Target, a bacterial endonuclease: MFYVYVLESTQFNKRYIGLSSTPNKRLAEHNQGKTKSTKAFRPWELVYQEVFQDRATARQREKYFKSGAGREYLNKILNDND

Starting antibody Fv: VH: EVQLVQSGAEVKKPGASVKVSCKASGYNIRKYMTYWVRQAPGQGLEWIGEIQAIKNQTNFNEKFKSRATLTVDTSTSTAYLELSSLRSEDTAVYYCARGSALTYWGQGTLVTVSS VL: DIQMTQSPSSLSASVGDRVTITCKASQNVDNVLAWFQQKPGKAPKGLIYSANVLQSGVPSRFSGSGSGTDFTLTISSLQPEDFATYYCQQSDELPYTFGQGTKVEIK

Computed backbone of the complex, before any changes:
């Protein structure tokens, strides 16, 4: 299983999009400061993920979330009130 | 200020169901997973399950999967655990928590199952 | 299921002592390990997450170390308010599991 996972900083207005079979491991690594691009904005929290059986499909979804349209989609689902 | 406030203590008979509420304030409940953990008297902590409100995606400890239901009402910012077919061994304090690191915890809800 | 085994199950120590609690996982959990403190009648409180990252507001006398299967919580100078039960938890693999707890008593 491959996860496209979305992290948000709990203290800054920052988002990170990743692809992994082990999103909890990646989250712990980000919060330990092991990733240069994310260490300044710790702590991070997992706010959304989608699961896929194959990596190619997951990679296309990761690219979408990193696009302008994908950012607007994520803003809508994470910030909309029911 | 992030707070999780749970419903009050409950006494149930074997075979009944209980529904514990967990009202979140100070954050958007859609953005964070809600976790449920219990602690039987004099015992350690046991993870029950988790829920992501956006897609109602849940993961359960298999021990509870057939009897537990997790829901979130985003309009009231409240998560719920419902546990059915109660047994005496389900007597425990039930906690909700926010975040993968379980940073914020509710005060706990004692559920007593006795005849 | 990943079994988390804590040592010791209980200990008594004096104020000012260095206290070490260990947690051993039955299989590799990488760095996806947390430590909690629980006082009688209270909800658990997070101390350490990601094996060695101190939670906000937690005194610096608390520290975590280890990775893989062997983890340690250290209290560098035990204080009277540190009387509690301590739990480790892995959240690397479902179901997430806790250690059985270590009760720390002040002499």

The site joined a strand, Trp44 to Val51, to helical patches around Lys25 and Ile77. The heavy chain (H:) lay along the strand and reached Ile77, while the light chain (L:) covered Asn24 to Gln32. Unprefixed residues belong to the target, and numbering is sequential along each chain. All structures and effects described here are unverified predictions from a structural model. Each mutant was compared with the reference, the best design up to that point.

H:K31L + H:S100Y replaced a lysine that paired with Glu8 and lay against Val47, and a serine hydrogen-bonded to Glu45. With these replacements, predicted recognition deteriorated sharply. No reliable pose emerged. Leucine could not have kept the salt bridge, and tyrosine may have been too bulky.

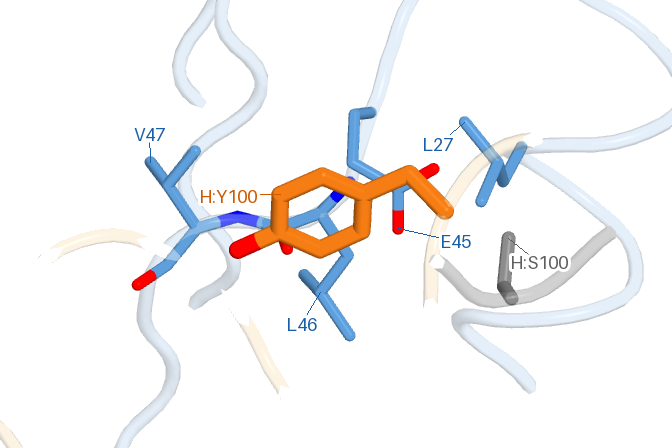
H:S100Y overlaid near Leu27, Glu45, Leu46 and Val47, with the old side chain gray, the new one orange and target residues blue. The close-ups each come from a single predicted structure, whose polar contacts are dashed; only those that persist from model to model count as bonds in the text.

In H:R30Y + L:V32Y, the arginine had bonded to the Ile77 backbone and Asp82, and the valine had rested on Asn24 and Lys25. The mutant was predicted to engage the target far less strongly than the reference. Its placement was uncertain; lost charge or crowding against the helix could have been responsible.

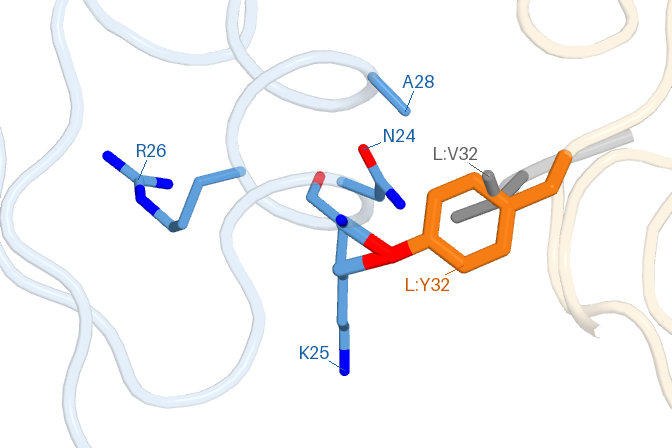
L:V32Y beside Asn24, Lys25, Arg26 and Ala28.

H:K55R + L:Q55R exchanged a lysine touching Tyr48 and Glu50, and a glutamine without steady contact. Mutant versus reference: the mutant was predicted to bind more tightly, and became the reference. H:Arg55 lay against Tyr48 and Gln49 and bonded to the Gln49 backbone, while L:Arg55 made no lasting contact. Elsewhere, H:Arg98 and H:Ala101 engaged Glu45, so the gain may have been partly indirect.

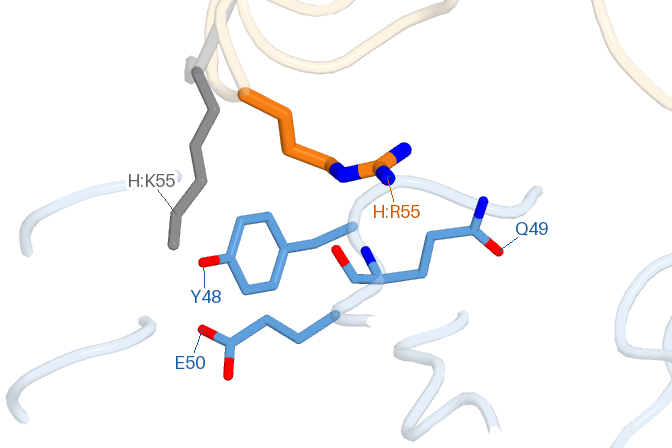
H:K55R beside Tyr48, Gln49 and Glu50.

H:T34I + H:N56G altered positions in the first and second heavy-chain loops, neither in steady contact with the target. The mutant was expected to bind more strongly, and both replacements were carried forward. The new residues also stayed clear of the target. However, H:Tyr32 gained hydrogen bonds to Glu45 and, backbone to backbone, Val47, and H:Gln52 bonded to the Gln49 backbone, although H:Ser100 released Glu45. The loops may have settled better along the strand.

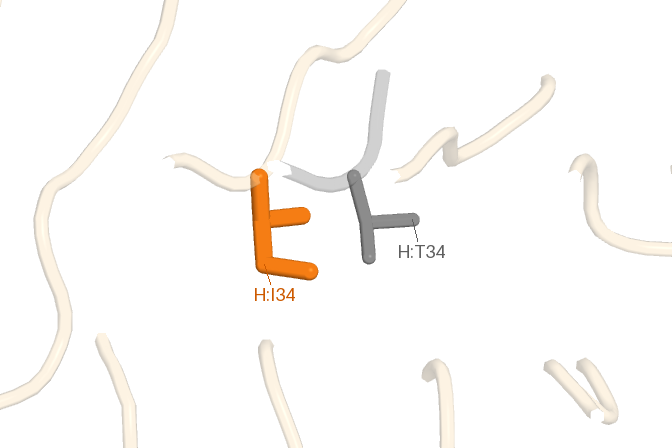
H:T34I, with no target residue near enough to be drawn.

H:R55K + L:D30Q replaced an arginine now lying on Tyr48 and paired with Glu50, and an aspartate paired with Lys25. Predicted recognition continued essentially unaltered, and the reference stood. The lysine kept the Glu50 bridge but approached the like charge of Arg61. The glutamine still touched Lys25, whose bridges to the light chain were lost, suggesting that these were dispensable.

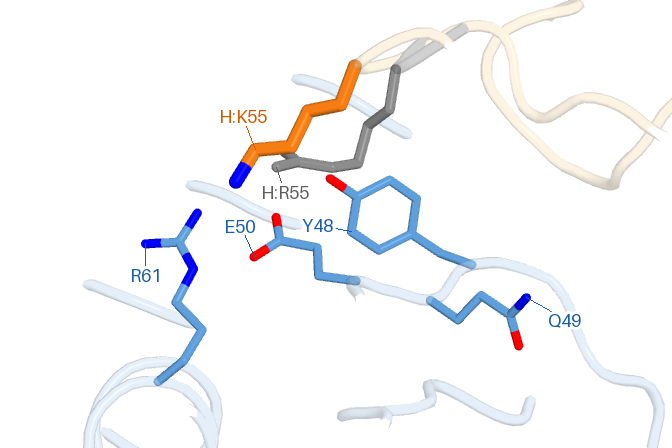
H:R55K among Tyr48, Gln49, Glu50 and Arg61.

H:N28A + H:S100A shortened an asparagine bonded to the backbone of Ile77 and Asn79, and a serine bonded to that of Leu46. Computed engagement was much weaker than for the reference. H:Ala28 lost contact, H:Ala100 only grazed Leu27, and H:Tyr32 lost its hydrogen bonds. Methyl groups cannot satisfy an exposed backbone, which plausibly explained the loss.

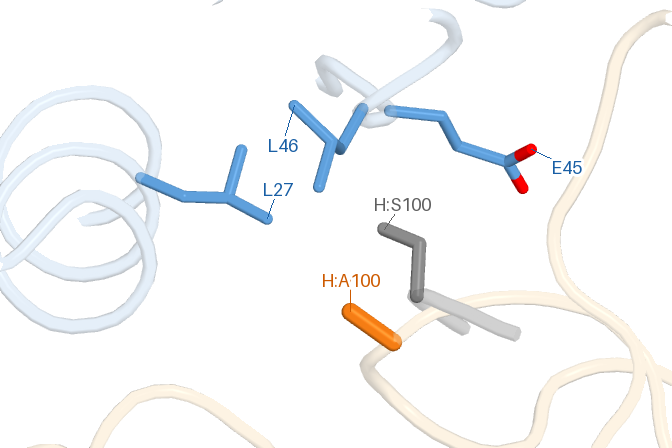
H:S100A near Leu27, Glu45 and Leu46.

In H:K31Y + L:Y49W, the lysine had bridged to Glu8 while lying across Val47 and Leu78, and the framework tyrosine had bonded to the Trp44 backbone. Set against the reference, the mutant was modelled as binding far more weakly. No dependable pose was found, though the loss of either the charge or the hydroxyl could have mattered.

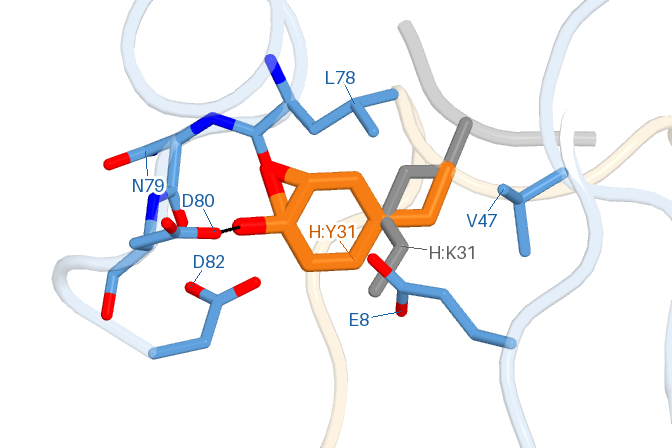
H:K31Y near Glu8, Val47, Leu78 and Asp80.

H:Q52L + H:R55M put nonpolar side chains in place of the glutamine bonded to the Gln49 backbone and the arginine paired with Glu50. The mutant was expected to bind much less strongly. Leucine rested on Tyr48, methionine hardly reached it, and the H:Tyr32 hydrogen bonds disappeared. Hydrophobic contact apparently could not substitute for polar pairing along this strand.

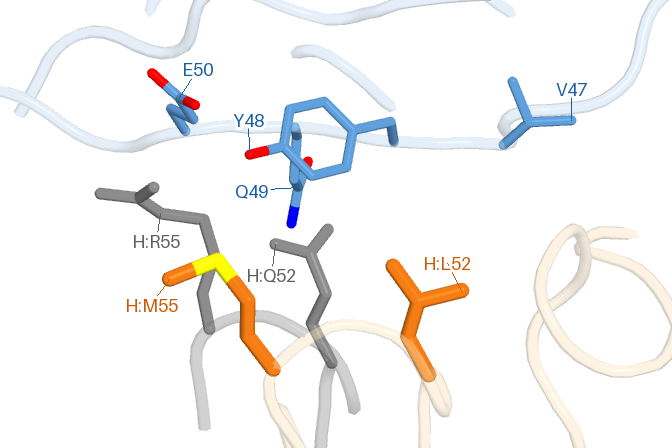
H:Q52L + H:R55M beside Val47, Tyr48, Gln49 and Glu50.

H:K31Y + L:V32M again replaced the lysine paired with Glu8, this time together with the valine on Asn24 and Lys25. Predicted recognition fell steeply, and no credible pose remained. Every mutant lacking H:Lys31 had fared this way, which suggested a need for its charge and slender stem, although no replacement was tested alone.

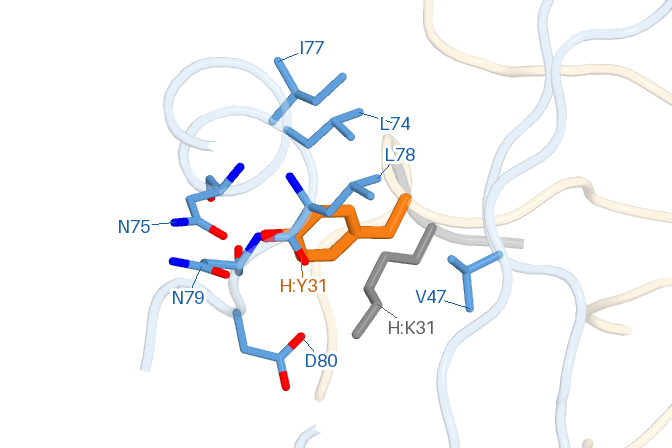
H:K31Y overlaid near Val47, Ile77, Leu78 and Asp80.

H:R55K + L:N31D changed the arginine on Tyr48 and Glu50, and an asparagine that touched Gln32 and hydrogen-bonded to Lys34. The mutant was computed to engage the target more strongly, and it became the reference. The aspartate kept the Gln32 contact and formed a salt bridge with Lys34. H:Lys55 had no steady partner, and L:Arg55 took over Glu45 from H:Arg98. Since H:R55K had also appeared in a neutral mutant, the new charge pair with Lys34 was the likelier cause.

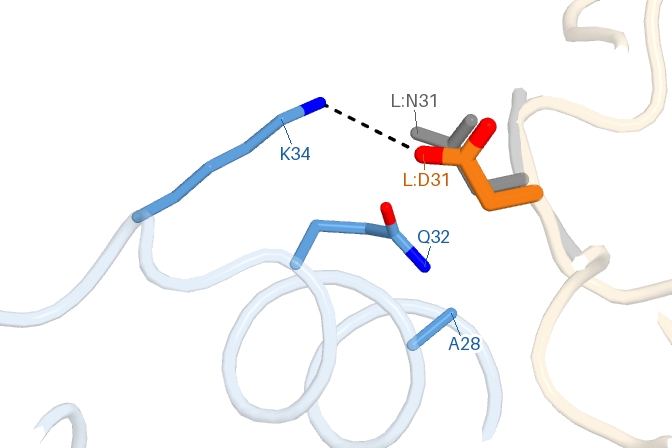
L:N31D beside Ala28, Gln32 and Lys34.

H:N28Y + H:Q57I replaced the asparagine holding the Ile77 and Asn79 backbone, and a glutamine that brushed Gln49 to Val51. Mutant versus reference: predicted binding was far weaker. The tyrosine found no steady partner, the isoleucine met Met1 and Val51, and the pose shifted, separating H:Lys31 from Glu8 and Val47. As with alanine, removing the amide seemed to release an anchor.

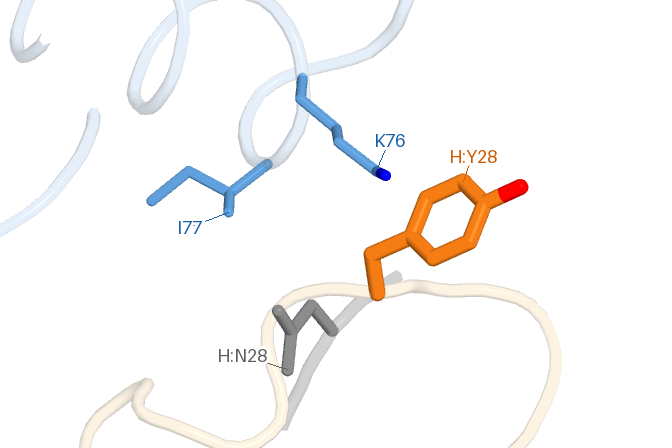
H:N28Y near Lys76 and Ile77, with the earlier binder overlaid on the mutant's pose.

In H:Y32L + L:D30Y, the tyrosine had both packed against and bonded to Glu45 and Val47, and the aspartate had paired with Lys25. The mutant was predicted to bind much less strongly. H:Leu32 lost contact, while L:Tyr30 lay against Lys25. Because the aspartate had earlier been replaced without apparent cost, the missing heavy-chain tyrosine was the stronger suspect.

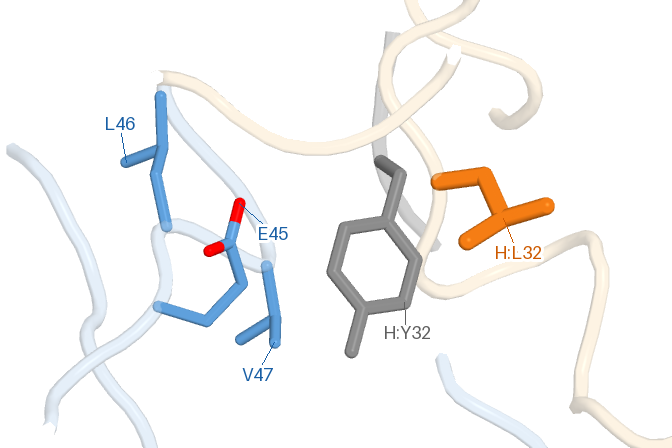
H:Y32L beside Glu45, Leu46 and Val47.

H:M33R + H:Q52F exchanged a methionine that skimmed Gln49, and the glutamine that lay on Tyr48 and bonded to the Gln49 backbone. Computed recognition deteriorated greatly. The arginine bonded to Asn24 and the phenylalanine packed against Leu46 and Gln49, but H:Asn28, H:Lys31 and H:Tyr32 all lost contacts. The larger side chains may have displaced the first heavy-chain loop, and phenylalanine, like leucine, offered no side-chain hydrogen bond.

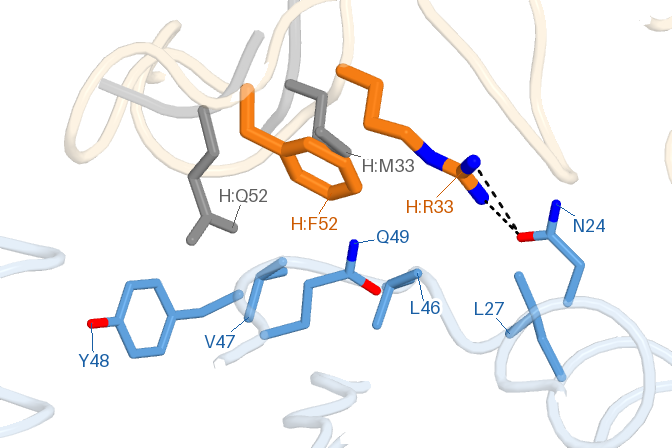
H:M33R + H:Q52F near Asn24, Leu46, Tyr48 and Gln49.

H:Y32W + L:Y96T replaced the tyrosine on Glu45 and Val47, and another hydrogen-bonded to Asn24. The mutant was predicted to engage the target far more weakly than the reference. Tryptophan kept only the packing against Val47, and threonine made no steady contact. An aromatic ring alone seemed insufficient, although the lost Asn24 bond may have contributed.

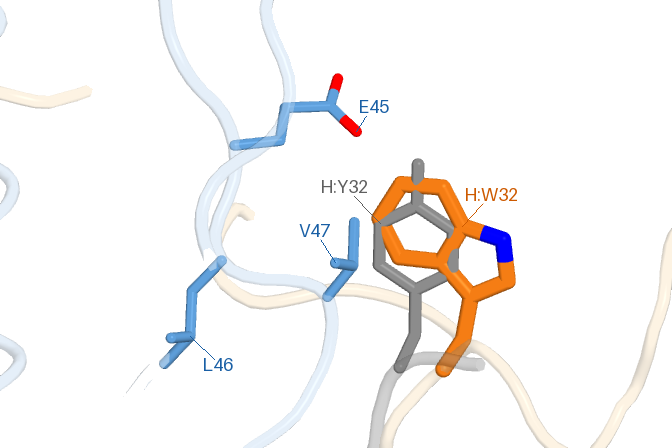
H:Y32W beside Glu45, Leu46 and Val47.

H:R30V + L:Y96D removed the arginine bonded to the Ile77 backbone and, again, the tyrosine bonded to Asn24. Compared with the reference, the mutant was modelled as binding far more weakly. No trustworthy pose was obtained; both new side chains were plausibly too short to reach the old partners.

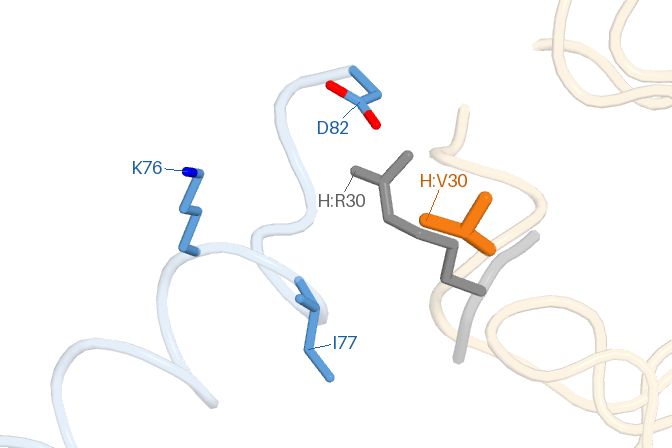
H:R30V overlaid near Lys76, Ile77 and Asp82.

The best design overall was the reference established by H:R55K + L:N31D, with a confidently modelled interface and much stronger predicted binding than the start. It carried H:T34I + H:N56G + L:N31D + L:Q55R, position H:55 having returned to lysine.

Final Fv: VH: EVQLVQSGAEVKKPGASVKVSCKASGYNIRKYMIYWVRQAPGQGLEWIGEIQAIKGQTNFNEKFKSRATLTVDTSTSTAYLELSSLRSEDTAVYYCARGSALTYWGQGTLVTVSS VL: DIQMTQSPSSLSASVGDRVTITCKASQNVDDVLAWFQQKPGKAPKGLIYSANVLRSGVPSRFSGSGSGTDFTLTISSLQPEDFATYYCQQSDELPYTFGQGTKVEIK

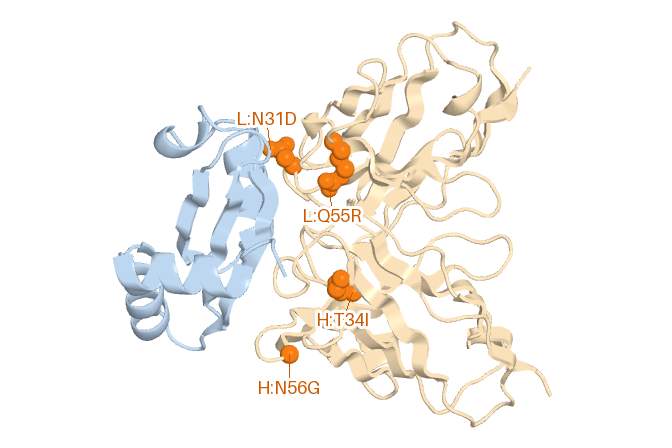
The final complex, with the target pale blue, the binder pale orange and side chains differing from the start as orange spheres.

The predictions favored an interface built on polar pairing, much of it with the target's backbone. The first heavy-chain loop appeared central: an amide at H:28 and an arginine at H:30 for the backbone around Ile77, a lysine at H:31 reaching across Val47 and Leu78 to Glu8 and Asp80, and a tyrosine at H:32 for Glu45 and Val47. A glutamine at H:52 continued the pairing along the strand, and isoleucine at H:34 with glycine at H:56 seemed to help indirectly. On the light chain, the predictions favored an acid at L:31 facing Lys34, a base at L:55 near Glu45, a compact valine at L:32, and tyrosines at L:49 and L:96 for Trp44 and Asn24. H:55 accepted lysine or arginine, and L:30 tolerated glutamine.

Because replacements came in pairs, these individual assignments remained inferences. The clearest pattern to avoid was trading a hydrogen-bonding or charged anchor for a nonpolar or aromatic side chain, even where that offered new packing.